Designing a minibinder against co-chaperonin GroES

GroES target sequence: MNYSMTFISPLVAEKFNQELPGCPTENRVLILSPKEVNQTKSGLIIPEQVKEGVPRKGVVVKSGEITEEYKTYRELVAVGRIVTYGLYAGKELEFETDKLSPALKQLLEKNVLTVLSMNEVVYSEPNN

Starting binder sequence: SKKEKQKRERIKLEKFIKRLIKDQKKLKKFLKEAIKALKKGIGDRKKIKKIIKQLKYNIDNNSILLKSLLAELKERIKQEQ

Structure prediction before any mutation:
């Protein structure tokens, strides 16, 4: 059974790649992941989730320039791949939704965009 | 030309929509099979429930995108006529 279909579709990632302006900086990657289930509207994280240290998963939307030092990451962070990273890795980005298509606006109500260094990715797997 | 560019972009949109519809059908088929397995008590109940939740989440994401893209396609066809 192909378990890659149980996560965010690579076609959703492809659409974000096409529509979002800008790009991560050198050796960084932009990830789309589900919002934290236990996060409040104020953004507070429930202590039990933090205590567990459960790694997060997301789908790659964009990659910045990959230098020679990081060339082994090229296939690991291709658009659409499912990557795993630490709970505190990276930085969540806030976008002005006024300039996004209705679909992306709605998707960002349920998902969040995070930028992290490629070396903060601890696992990568195909998606479809 | 402007009309040729608009036609190429519409064709790209149509192809993307076809891919999304195909994936959505696969997801819905897997969801039906997972629900059936849960009802029959086949396999790990906790794991199957997690898979069902994840499939519904992905189907919902794809539905949001598909609805928007179908509306965009309808508008492009109207403007070309």

All structures and binding effects here are model predictions, and experiments might show something different.

1. What happens when the starting binder takes the changes L27G, L65F and L69M? Result: The mutant is a far poorer predicted binder, and the starting design stays. Originally L27 rests against target M5, L65 against target V12 and K15, and L69 grazes K15. The mutant has no reliable placement. Glycine may weaken the first helix, and phenylalanine may fit badly on the second.

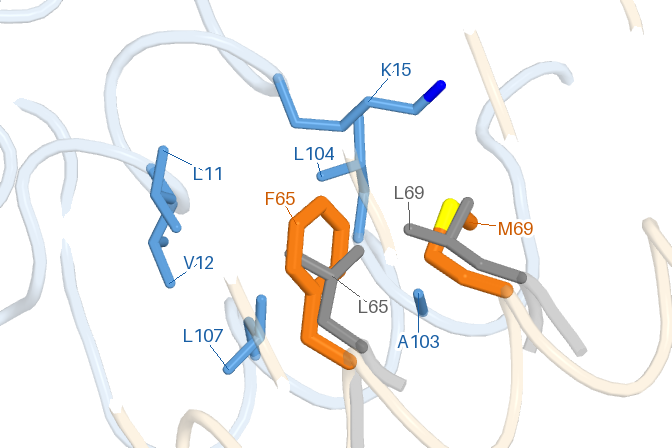
L65F and L69M near target V12 and K15, with old side chains gray, new ones orange and target residues blue. The close-ups each come from a single predicted structure, whose polar contacts are dashed; the text goes by what most predictions agree on, which may be fewer bonds.

2. How does the second helix take K53R and Y57F? Result: The pair is predicted to improve binding and is carried forward. F57 still lies against target P34 and K110, but loses tyrosine's hydrogen bonds to target N111 and the K110 backbone. Neither residue at binder position 53 steadily touches GroES, so the contacts leave the gain unexplained.

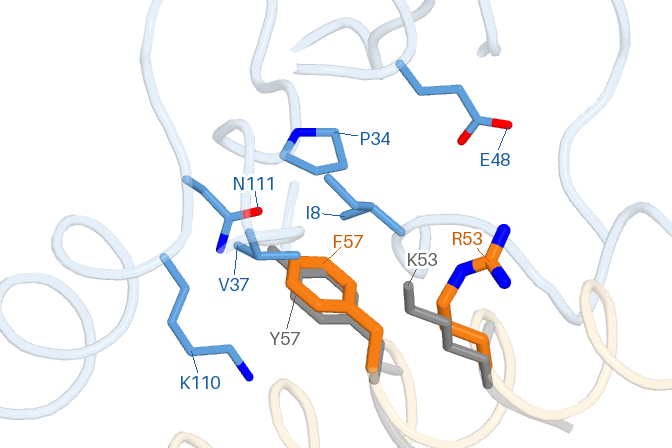
Y57F and K53R, with target P34, K110 and N111.

3. What do two leucines, F30L and N61L, do to the best design so far? Result: They are predicted to impair binding severely and are dropped. F30 meets target M1 and M5, while N61 touches target L107 and hydrogen-bonds to K110. No dependable complex emerges with the leucines, perhaps because they supply neither the ring nor the hydrogen-bonding amide.

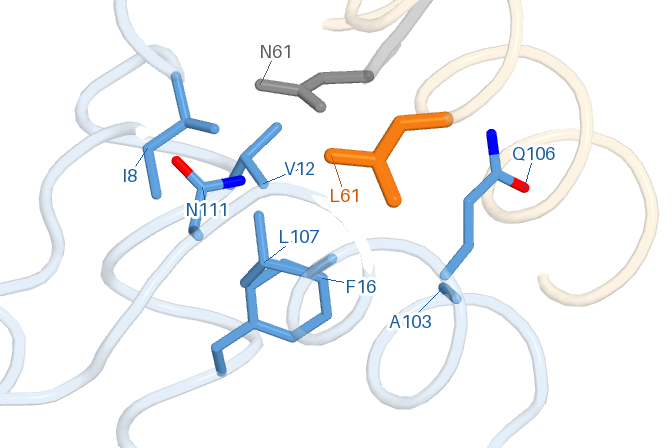
N61L near target L107 and N111.

4. What follows from L20H, D23F and N58M? Result: This set is predicted to be very damaging and is discarded. L20 sits against target L11, D23 only brushes GroES, and N58 hydrogen-bonds to the target backbone at M5, F7 and S9. The mutant's placement is uncertain, but methionine cannot reproduce an amide's hydrogen bonds, a plausible cost.

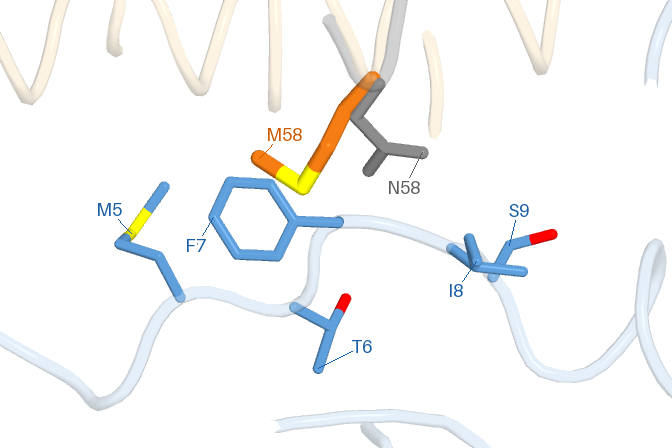
N58M beside target M5, F7 and S9.

5. How about L20W, I51V and S68F? Result: This is a much poorer predicted binder, so nothing is kept. Before the changes, L20 touches target L11, I51 target M1, and S68 target A103. The two large rings may crowd the interface, though there is no trustworthy bound structure to confirm it.

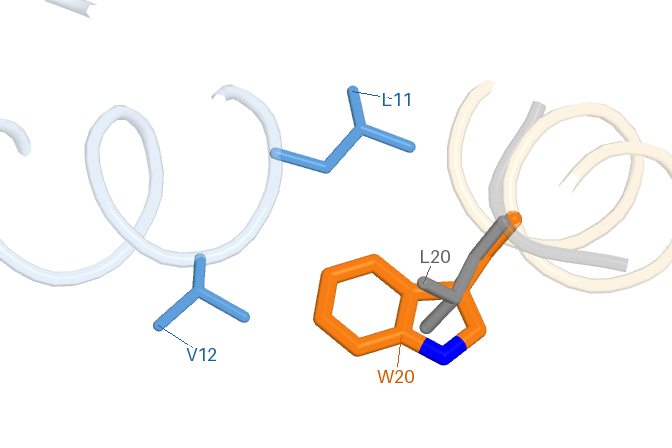
L20W laid onto the earlier design's pose, near target L11 and V12.

6. Where do D23Y and Q54K lead? Result: Together they are predicted to be advantageous, and both are adopted. Where aspartate scarcely reaches GroES, Y23 lies across target M5, S9, P10, L11 and N128. K54 stays against target T6 without glutamine's hydrogen bond, and binder N62 gains a hydrogen bond to target S9. Broader contact with the target's N-terminal loop may help, but neither change can be credited alone.

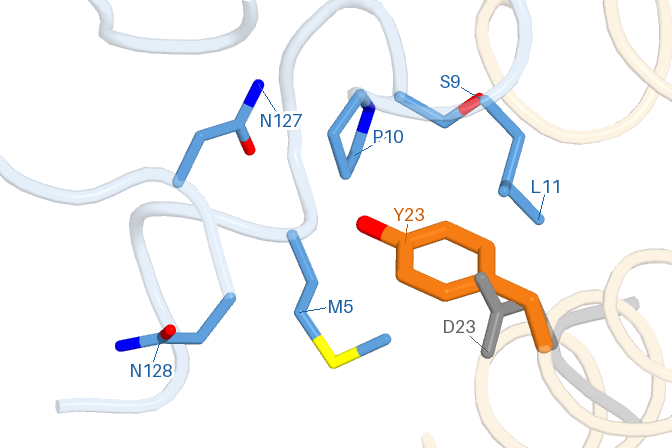
D23Y among target M5, S9, P10, L11 and N128.

7. What should we expect from L20Y with K47I? Result: The changes are predicted to impair binding greatly and are left behind. L20 contacts target L11 and K47 target Y3, whereas the mutant cannot be placed with confidence. The helical surface at target L11 may suit a branched aliphatic side chain better than a ring.

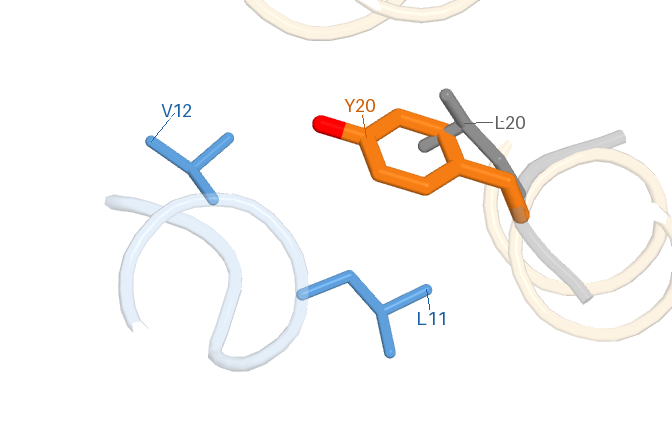
L20Y near target L11 and V12.

8. How does a mutant with R19L, K54Q and F57Q fare? Result: It is a far poorer predicted binder and is set aside. R19 forms a salt bridge with target E14, K54 touches target T6, and F57 rests on target P34, K110 and N111. Removing a charge pair and an aromatic surface together may be why no convincing complex appears.

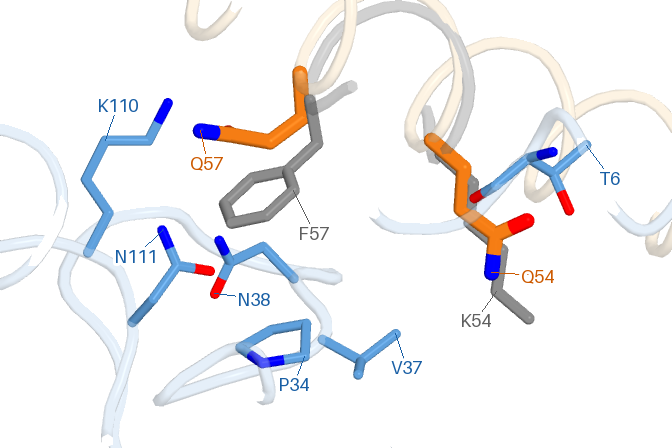
F57Q and K54Q laid onto the earlier design's pose, with target T6, P34 and K110.

9. What is the effect of I51V, N58L and D60Y? Result: The combination is predicted to be highly damaging and is rejected. I51 loses its contact with target Y3, N58 its hydrogen bonds to the target backbone, and D60 its salt bridge to target K110. The binder shifts, and none of the replacements holds a steady contact, suggesting that the polar links help position it.

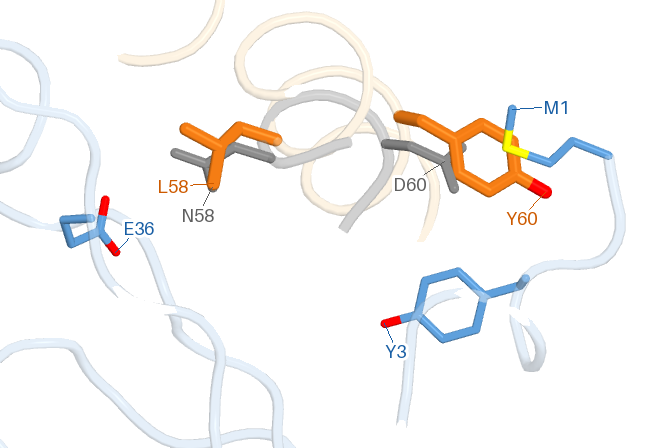
N58L and D60Y, with the old binder laid onto the new pose and target M1, Y3 and E36 drawn.

10. What comes of Y23E and R53K? Result: They are predicted to be tolerated, with little difference, so Y23 and R53 stay. E23 retains only target L11 from tyrosine's patch, and position 53 still has no steady partner. Binder K54 and F57 pick up target F7, which may compensate. The broad reach of Y23 appears dispensable.

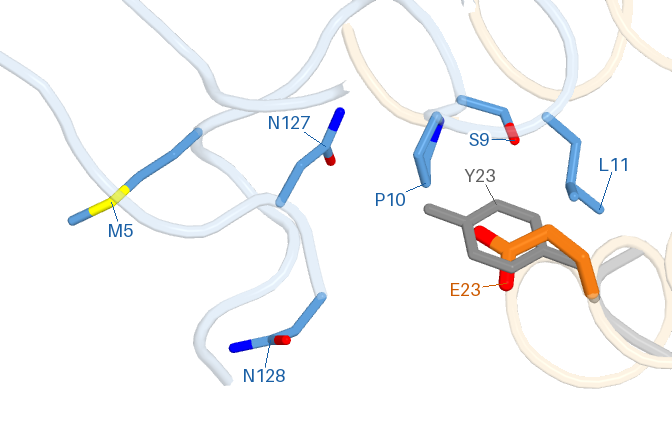
Y23E with target S9, P10, L11 and N128.

11. And if the changes are L27F and N58K? Result: The mutant is a poorer predicted binder and is not kept. Position 27 moves from target M5 to S9. K58 hydrogen-bonds to target S4 and the T6 backbone, replacing asparagine's bonds at M5, F7 and S9, while binder Y23 loses part of its patch. The new bonds may hold the loop less favorably.

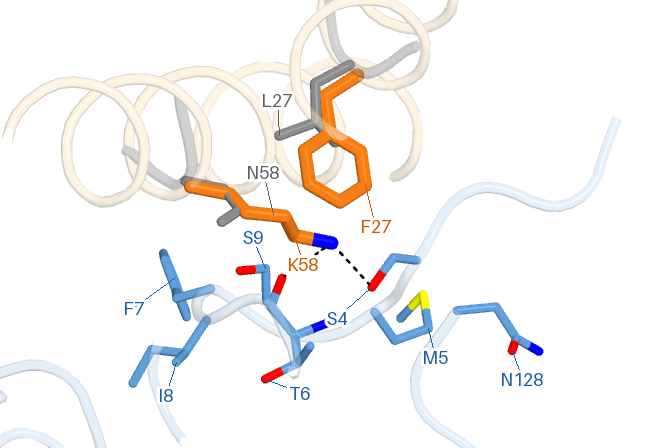
N58K and L27F with target S4, M5, T6 and S9.

12. How does the binder respond to S1G, K7R and F57Y? Result: These changes are predicted to improve binding, and all enter the best design so far. Y57 regains hydrogen bonds to target N111 and the K110 backbone, and also touches target F7. Binder positions 1 and 7 have no lasting contact before or after. The restored hydroxyl is a tempting explanation, but mutant 2 improves while losing it, so its value may depend on context.

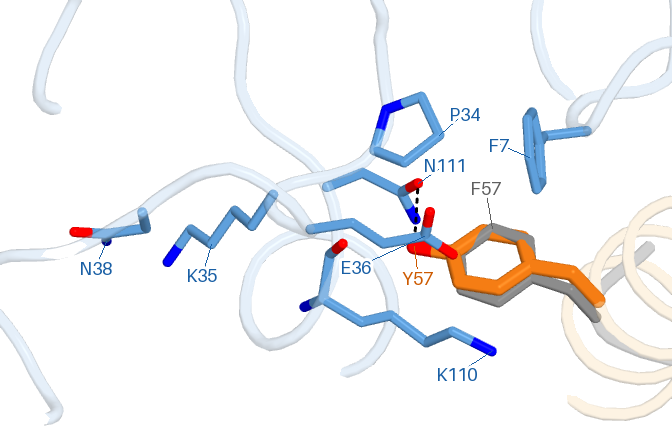
F57Y among target F7, P34, K110 and N111.

13. What do Y23H, F30M and R53K bring? Result: Predicted binding is about unchanged, and the best design so far stands. H23 keeps target L11 and hydrogen-bonds to S9, giving up P10 and N128. Position 30 trades target Y3 for M5, and K53 just brushes target F7. These positions seem to allow some variety.

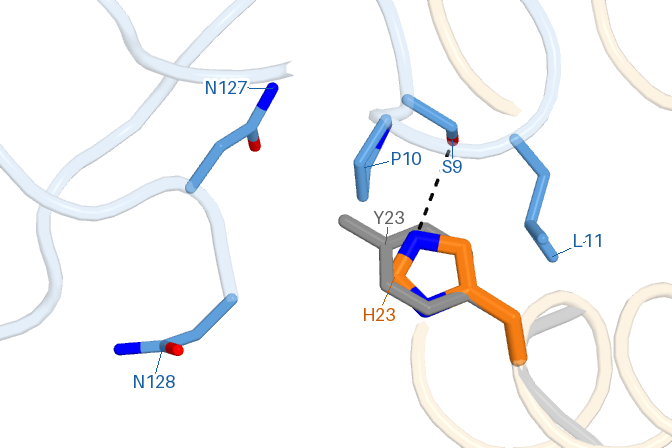
Y23H near target S9 and L11.

14. What happens with F30Y, N58F and N61M? Result: They are predicted to impair binding sharply and are discarded. Position 30 moves from target Y3 to M5. F58 and M61 still touch GroES, but the asparagines' hydrogen bonds to the target's loop backbone, K110 and N111 disappear. Nonpolar contact seems a poor substitute where backbone groups need partners.

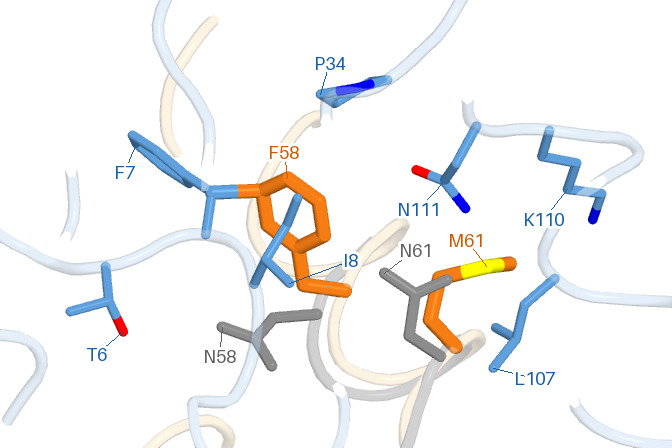
N58F and N61M with target F7, I8, L107 and K110.

15. How does L20Y behave alongside F30I? Result: The pair is predicted to be strongly damaging and is not adopted. Y20 keeps leucine's contact with target L11, but binder R19 loses its own, and position 30 switches from target Y3 to M5. These modest differences hardly explain so large a drop, although every mutant with a ring at position 20 fares badly.

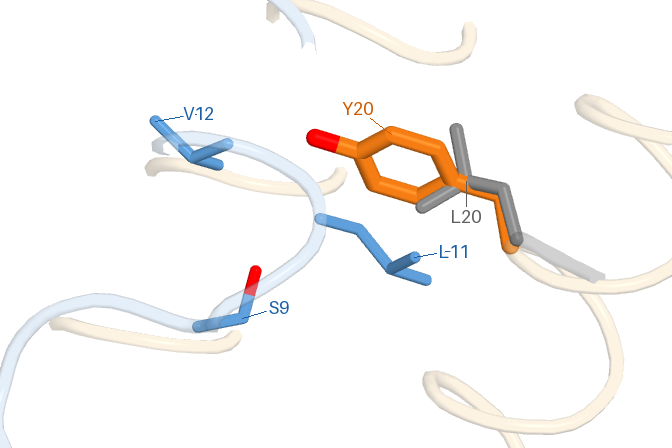
L20Y with target S9, L11 and V12.

16. What about F30S and L65E? Result: This mutant is a much poorer predicted binder, and neither change is kept. F30 rests on target Y3 and L65 on target V12 and K15, while the mutant has no reliable bound arrangement. Serine offers little packing surface, and burying glutamate against V12 may cost more than nearby K15 repays.

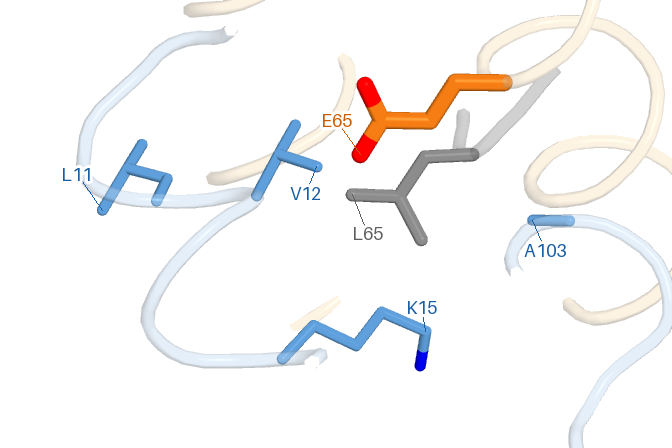
L65E near target V12 and K15.

The overall best is mutant 12, a far better predicted binder than the start, with a confidently modelled interface. It carries S1G, K7R, D23Y, K53R and Q54K, with position 57 back to tyrosine.

Final binder sequence: GKKEKQRRERIKLEKFIKRLIKYQKKLKKFLKEAIKALKKGIGDRKKIKKIIRKLKYNIDNNSILLKSLLAELKERIKQEQ

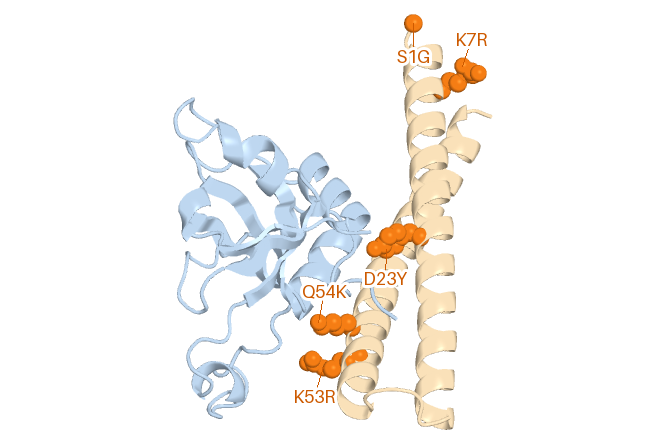
The final complex, with GroES pale blue, the binder pale orange and side chains that differ from the start as orange spheres.

What, then, does GroES want from a binder? Every mutant combines changes, so preferences at single positions are inferences. At the center, the predictions favor short amides: binder N58 to hydrogen-bond along the target's N-terminal loop, and N61 to link that loop with target K110 and N111. Beside them they favor an aromatic ring at position 57 against target P34 and K110, with K54 lying along the loop.

Around this center, the favored designs keep leucine at position 20 against target L11 and at position 65 against target V12, plus salt bridges from binder R19 to target E14 and binder D60 to target K110. Position 23 accepts tyrosine, histidine or glutamate, and position 30 phenylalanine or methionine. The predictions argue against replacing N58, putting nonpolar side chains at 61, adding rings at 20, removing the ring at 57, or exchanging L65 for a bulkier or charged residue.